The starting design is a 125-residue nanobody set against SixA, a bacterial phosphohistidine phosphatase. The structures and binding verdicts here are all predictions, with no laboratory measurement behind them.

The target: MNLYLMQHGACLPQEVNSNQPLSPVGQSQMIATAQAMRVMGLWFDALLTSPRSAAVQTSRIVAEGLGYAASSVTAFAGLEPGVSIKICLEELRVCERYQSVFLCGELPLIADLASHLLTSGPRLSLALEGGALLAIGVNSLNSRSGSLRWLLQGPQLQMIASS

The starting nanobody: QVQLQESGGGTVQPGGSLKLSCSAAPESFSRFELMGWFRQAPGQEREFVAGIRLADGSTYYADSVKGRFTISRDNAMNAVYLQMNSVKAEDTAVYYCAASPILLNGREPEDYAYWGQGTQVTVSS

In silico complex, binder last:
């Protein structure tokens, strides 16, 4: 199966808005990123999001840009900050029969989940910025030997969106 | 660790009624997007009976139980119920409560992360 892990787009600082929704720049960034994902021919059997404001907004922009209804985006509390990787993966097993699953959330969880899937060794240092997208191939969610197929960040996604 | 507690199983006459309930701890229940009931008769696979989407309370049913069974929820008790009316001999089965933190289709057992231990319902004259 392929897992597509995304960090939500740029959001307002907590001091400005405690819910930290997408900033206007973050919204524009994620519209362009969704276009890049469309150009790449990405498709998903399931679209899962942290229930936090910026992740929900990011996921809906991505869904609509790929031709899914915004209502096809499903909240998944296992992606919230502070949830253990063990609980997240245990609950995600209901999607293991799918070929392609999109997951949008916050740091550090998105980076920690990626590191956990890719290695049983020391945690990988992944420098993820807002709107970063990783594709990881796994045979099973219990495996710690997944393959990083690619990691794309804003500049690469912007180039793809313009092609 | 998530635990679902079923109750209300037993023996009922054809045409009678029975109410099943399923509860979870508040911290578990608040994370669920789907809850549902499945049943398994001897020698058969587990089959879908009824489901509820906990965000909006919308319900859906297997064709074999439409108009006879009603799924509902009680947020104060962190529970869902299956009201079984006009029961038939073919309703005899072990009934399982199921829950998922992810809103999938909800008609397949594989859509659910958590399961109760089951409660026997027997329809006999």
């Amino acid at each position: 199966m392929n897992l597509y892990l995304m960090q939500h787009g740029a959001c307002l600082p907590q001091e400005v808005n405690s819910n930290q929704p997408l900033s206007p720049v973050g919204q524009s960034q994620m519209i362009a990123t969704a276009q890049a994902m469309r150009v790449m021919g990405l498709w998903f059997d399931a679209l899962l999001t942290s229930p936090r404001s910026a992740a929900v907004q990011t996921s809906r922009i991505v869904a609509e840009g790929l031709g899914y209804a915004a209502s096809s985006v499903t909240a998944f509390a296992g992606l919230e900050p502070g949830v253990s990787i063990k609980i997240c993966l245990e609950e995600l097993r209901v999607c293991e029969r799918y070929q392609s699953v999109f997951l949008c959330g916050e740091l550090p969880l998105i980076a920690d989940l990626a590191s956990h899937l890719l290695t049983s060794g020391p945690r990988l240092s992944l420098a993820l910025e807002g709107g970063a997208l990783l594709a990881i191939g796994v045979n099973s969610l219990n495996s710690r030997s997944g393959s990083l197929r690619w990691l794309l960040q804003g500049p690469q996604l912007q180039m793809i969106a313009s092609s | 660790q998530v635990q679902l507690q079923e109750s209300g199983g037993g023996t009922v006459q054809p045409g009678g009624s029975l109410k099943l309930s399923c509860s979870a701890a508040p911290e578990s229940f608040s994370r669920f997007e789907l809850m549902g009931w499945f049943r398994q008769a001897p020698g058969q696979e587990r089959e879908f009976v009824a489901g509820i989407r906990l965000a909006d309370g919308s319900t859906y049913y297997a064709d074999s139980v439409k108009g006879r069974f009603t799924i509902s929820r009680d947020n104060a008790m962190n529970a869902v119920y299956l009201q079984m009316n006009s029961v038939k001999a073919e309703d005899t089965a072990v009934y399982y409560c199921a829950a998922s933190p992810i809103l999938l289709n909800g008609r397949e057992p594989e859509d659910y992360a958590y399961w109760g231990q089951g409660t026997q319902v027997t329809v006999s004259s």

Numbering runs sequentially along each chain rather than by an antibody scheme, and every change is to the nanobody. Most of its contact comes from the CDR3 loop. Pro101 rests against the target's Phe76 and Glu91, Ile102 reaches a hydrophobic patch of Leu48, Phe76, Leu92 and Val94, and Leu104 leans on Val94. Around these, the nanobody's Tyr114 hydrogen bonds to Glu91, while Asp111 and the backbone of Glu110 engage the target's Arg97. From CDR1, Arg31 lies against Ala77 and forms a salt bridge with Glu91.

Valine in place of Ile102, with asparagine in place of Leu103: good idea or bad idea for binding? Good idea: predicted affinity rises. The shorter valine keeps the target's Leu48, Phe76 and Val94 but lets go of Leu92. Leu103 only grazed the target's Thr74, whereas Asn103 makes a backbone hydrogen bond with it. That bond may help, though the changes arrive together and neither can claim the credit. Both carry forward in the running best.

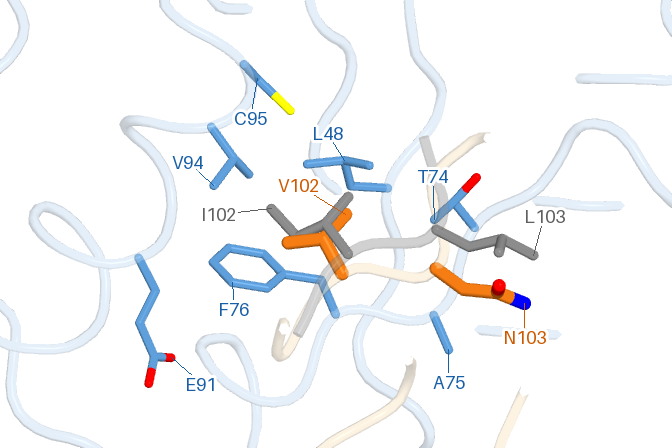
Valine at 102 and asparagine at 103 near the target's Leu48, Thr74, Phe76 and Val94, with old side chains gray, new ones orange and target residues blue. Each close-up shows one of several predicted models, with close polar atoms joined by dashes; a bond that most other predictions lack is treated as absent in the text.

Does proline in place of Val102 give the target a stronger partner than the running best? No, a far weaker one is predicted. Valine sat against Leu48, Phe76 and Val94, but with proline the nanobody has no dependable modelled position. Proline restricts the backbone, and a second one right after Pro101 may bend the loop away from the patch.

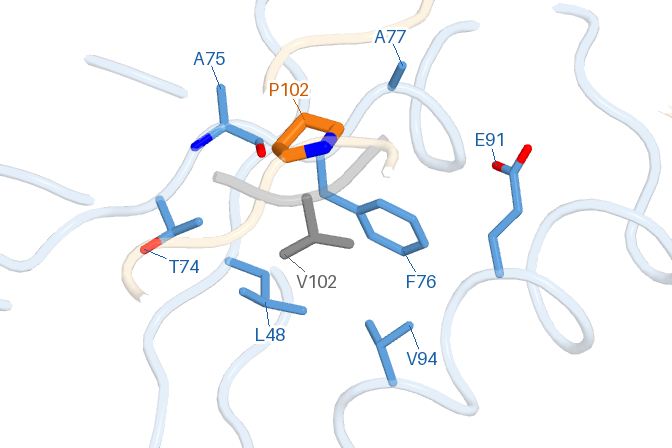
Proline at 102, overlaid on the earlier pose beside the target's Leu48, Phe76 and Val94.

Does tyrosine in place of Pro101, with phenylalanine in place of Val102, bring better affinity than the running best has? No, predicted affinity is much poorer. The old pair fitted against the target's Phe76, Glu91 and hydrophobic patch, and the new pair yields no reliable complex. Adjacent aromatic rings may be too bulky here.

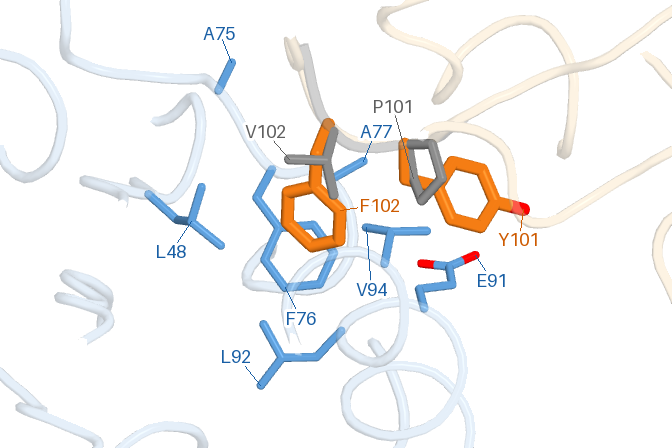
Tyrosine at 101 and phenylalanine at 102, overlaid on the earlier pose near the target's Leu48, Phe76 and Glu91.

How about threonine in place of Ser100 and phenylalanine in place of Val102: good idea or bad? Bad idea: computed binding drops sharply. Ser100 only brushed the target's Val94, while Val102 sat in the patch, and the variant's placement is uncertain. Phenylalanine at 102 is common to this design and the previous one, which makes it a suspect, although threonine's added branch could also matter.

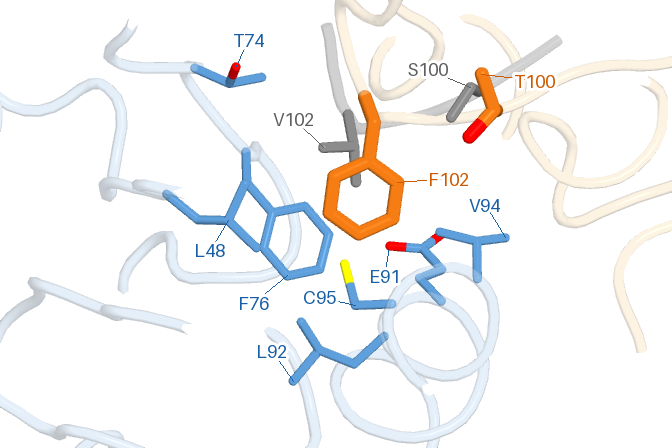
Threonine at 100 and phenylalanine at 102 with the target's Leu48, Phe76, Leu92 and Val94.

Would tyrosine in place of Arg31 and leucine in place of Pro101 make a stronger partner? No, a much weaker one in the prediction, with no trustworthy binding position. Tyrosine lacks the positive charge that paired Arg31 with the target's Glu91, and leucine needs more room than proline beside Phe76. Either could be responsible.

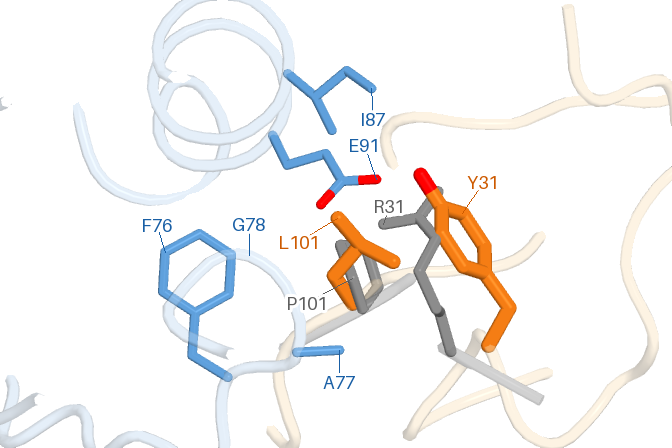
Tyrosine at 31 and leucine at 101, overlaid on the earlier pose near the target's Phe76, Ala77 and Glu91.

Is affinity better with serine in place of Pro101 and tyrosine in place of Val102? No, it is predicted to be far poorer, and the complex cannot be placed with confidence. Serine is small, so crowding at 101 is an unlikely cause, though it does bring a polar group near the target's Phe76. Tyrosine again puts a ring where valine fitted the patch, adding to the suspicion that aromatics suit 102 badly.

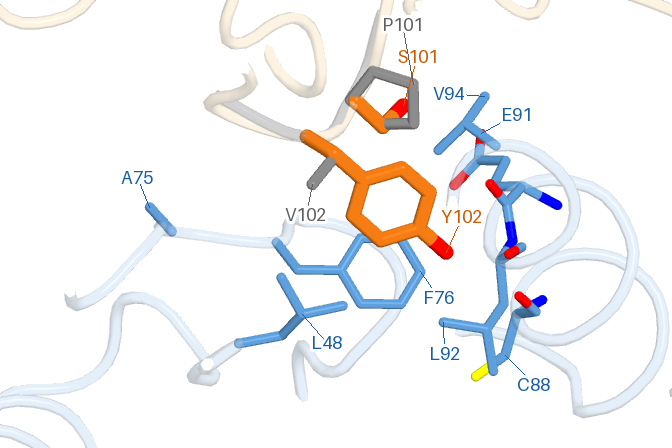
Serine at 101 and tyrosine at 102, overlaid on the earlier pose by the target's Leu48, Phe76 and Val94.

Arginine in place of Ser100, on its own: good idea or bad? Bad idea: predicted binding falls steeply. Serine hardly met the target's Val94, yet arginine leaves no convincing complex. So slight a contact does not explain the loss. Perhaps a long, charged side chain crowds the interface or disturbs CDR3 itself.

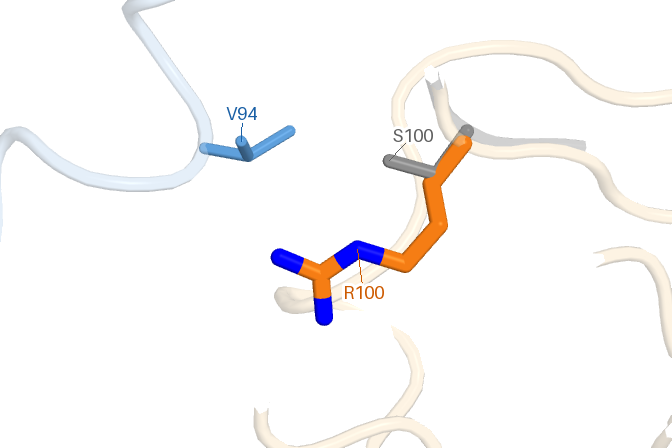
Arginine at 100, overlaid on the earlier pose near the target's Val94.

Does the target gain a stronger partner from valine in place of Tyr112 and histidine in place of Tyr114? No, the modelled partner is far weaker, and where it sits is unclear. Tyr112 only skimmed the target's Val94, but Tyr114 lay against Glu91 and hydrogen bonded to it. Histidine can donate such a bond too, but may be too short to reach. The lost ring at 112 could contribute as well.

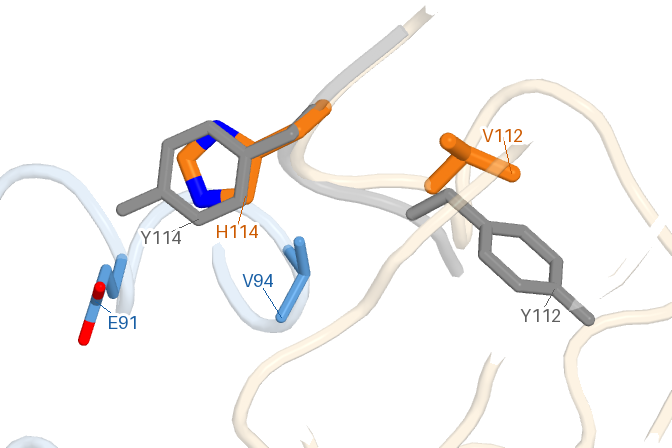
Valine at 112 and histidine at 114, overlaid on the earlier pose with the target's Glu91 and Val94.

Does isoleucine in place of Tyr114 improve affinity over the running best? No, computed affinity is much poorer, and no reliable arrangement emerges. This lone change shows that position 114 matters. Isoleucine has neither the flat ring that lay against the target's Glu91 nor the hydroxyl to bond with it.

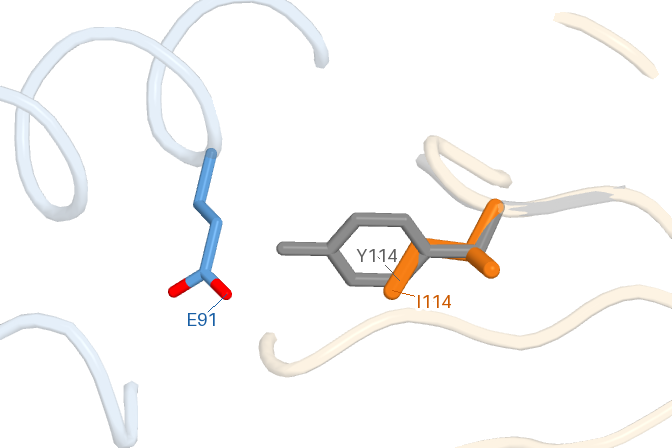
Isoleucine at 114, overlaid on the earlier pose beside the target's Glu91.

Glutamine in place of Glu33, with aspartate in place of Ala55: good idea or bad? Neither, really. Predicted binding holds steady. In CDR1, Glu33 rested on the target's Ala75, and glutamine touches it more lightly. Position 55, in CDR2, makes no lasting target contact either way. Both seem peripheral, and the running best stays as it is.

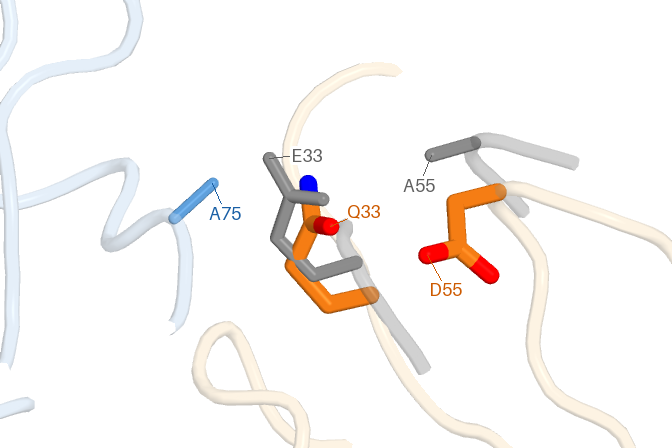
Glutamine at 33 and aspartate at 55, shown with the target's Ala75.

Does alanine in place of Pro101 give the target a stronger partner? Yes, a stronger one is predicted. Alanine keeps proline's contacts with the target's Phe76 and Glu91. Elsewhere, the nanobody's Arg31 now nestles against Glu91, while Asn103 loses its backbone hydrogen bond to Thr74, so that bond appears dispensable. A small, less constrained residue may let the loops settle more comfortably. Ala101 joins the running best.

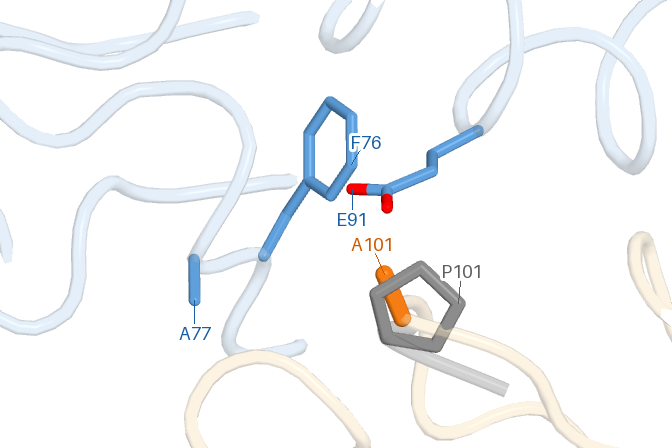
Alanine at 101 beside the target's Phe76, Ala77 and Glu91.

Do lysine in place of Glu33 and leucine in place of Ala101 bring better affinity? No, predicted affinity is far poorer, with no settled position on the target. Glu33 by now only brushes the target's Ala75, while Ala101 fits against Phe76 and Glu91. Leucine at 101 again accompanies a large loss, which suggests limited room, but the charge reversal at 33 cannot be ruled out.

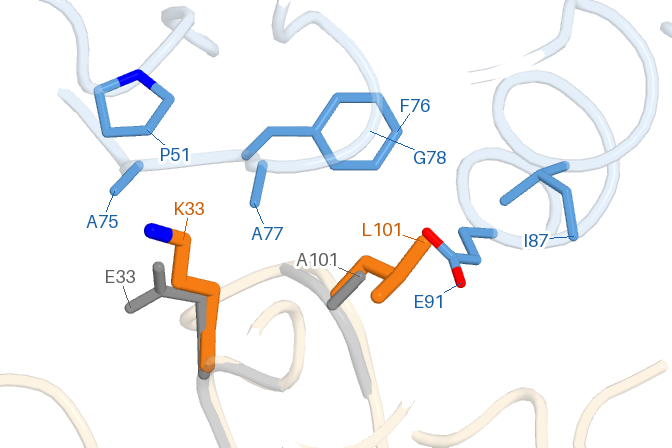
Lysine at 33 and leucine at 101, overlaid on the earlier pose near the target's Ala75, Phe76 and Glu91.

Phenylalanine in place of Tyr114: good idea or bad? Bad idea: modelled binding drops a long way. In the running best, Tyr114 lies against the target's Glu90 and Glu91 and hydrogen bonds to both. Phenylalanine keeps the ring contact but loses the bonds. Since only a hydroxyl is removed, this is strong evidence that these acidic residues favor a hydrogen bond donor.

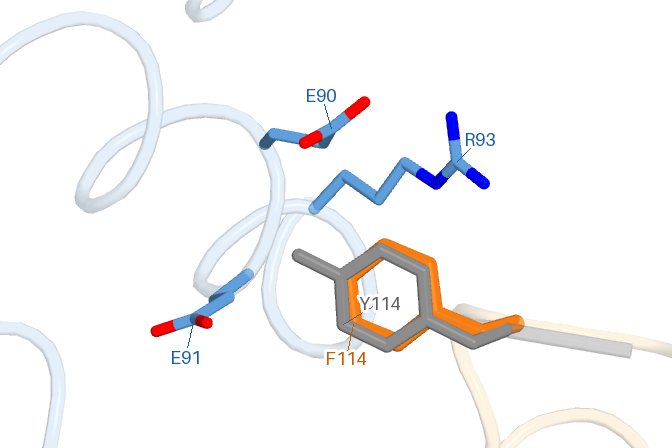
Phenylalanine at 114 with the target's Glu90, Glu91 and Arg93.

Would leucine in place of both Tyr112 and Tyr114 make a stronger partner? No, a far weaker one is expected, and its placement is unreliable. Leucine at 114 cannot hydrogen bond to the target's Glu90 or Glu91, which fits the earlier losses there. That leaves little to conclude about 112, where tyrosine only grazed Val94.

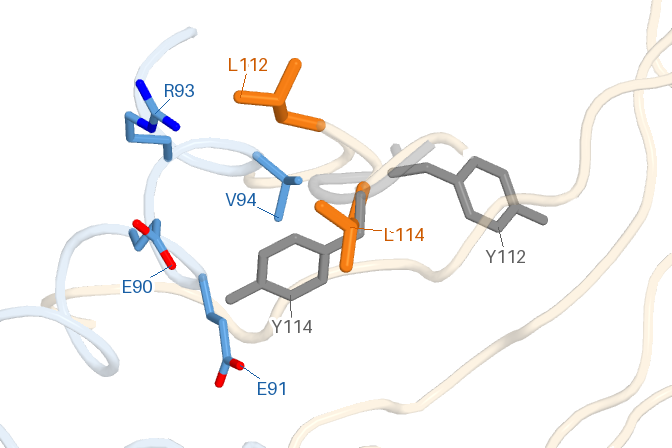
Leucines at 112 and 114, overlaid on the earlier pose near the target's Glu90, Glu91 and Val94.

Is affinity better with phenylalanine in place of Leu104 and glutamine in place of Glu110? No, it is predicted to be much poorer. Phe104 extends from the target's Val94 to Thr74 and Cys95, and Gln110 keeps the backbone hydrogen bond to Arg97 while also resting against it. The nanobody's Ala101 and Asn103 gain backbone bonds to Ala77 and Ala75, but Val102 loses Leu48. The extra contacts do not explain the drop. The ring may shift the loop off the patch, or the lost negative charge near Arg97 may be costly.

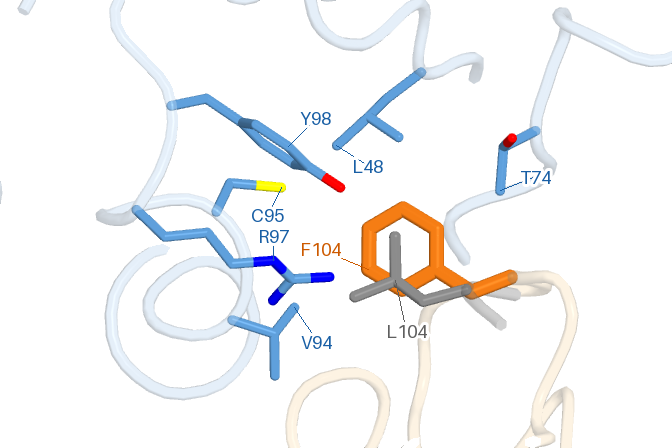
Phenylalanine at 104 near the target's Thr74, Val94, Cys95 and Arg97.

Isoleucine in place of Val102, with phenylalanine in place of Tyr112: good idea or bad? Good idea: predicted affinity rises. Isoleucine keeps the target's Leu48, Phe76 and Val94 and reaches Leu92 and Cys95 as well, while Phe112 lightly touches Arg93 and Val94. Fuller coverage of the patch is a plausible reason. However, the opposite swap at 102 was also part of an improvement, so its companion changes or the surrounding loop may matter as much. Both changes are kept.

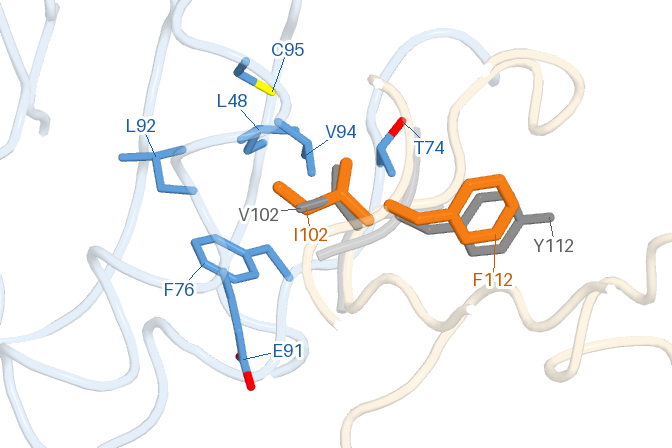
Isoleucine at 102 and phenylalanine at 112 with the target's Leu48, Phe76, Leu92, Val94 and Cys95.

That design is the best overall: QVQLQESGGGTVQPGGSLKLSCSAAPESFSRFELMGWFRQAPGQEREFVAGIRLADGSTYYADSVKGRFTISRDNAMNAVYLQMNSVKAEDTAVYYCAASAINLNGREPEDFAYWGQGTQVTVSS

It differs from the start by Ala101, Asn103 and Phe112, with Ile102 restored. Its modelled interface is confident, and its predicted binding is far better than the starting design's.

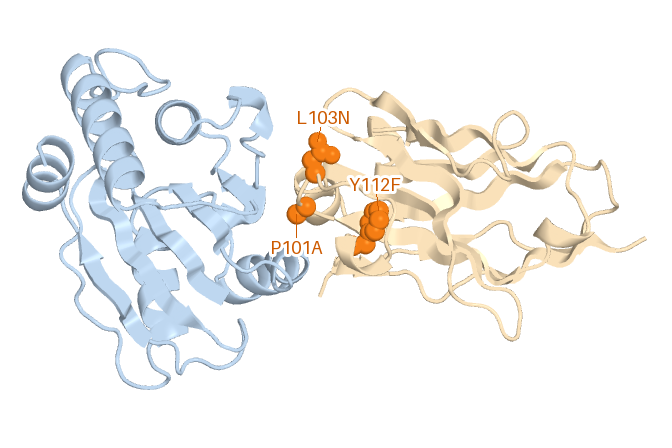
The final complex, with the target pale blue, the nanobody pale orange and side chains that differ from the start as orange spheres.

For this target, the predictions favor a branched aliphatic side chain, isoleucine or valine, at nanobody position 102 to meet the patch around Leu48, Phe76 and Val94. They favor a small alanine at 101 and, most clearly, tyrosine at 114, with its hydroxyl available to Glu91. The best design also retains Arg31's salt bridge to Glu91 and Leu104 against the target's Val94 and Tyr98. Asp111 and the Glu110 backbone hold Arg97, and the Ala113 backbone bonds to Arg93, though none of these supporting positions is tested alone.

The predictions argue against arginine at 100, proline at 102 and losing the hydroxyl at 114. With less certainty, since these changes come in pairs, they also disfavor bulky residues at 101, aromatic rings at 102, and phenylalanine at 104 combined with glutamine at 110. What they reward appears to be a close hydrophobic fit bordered by polar partners for the target's Glu91 and Arg97.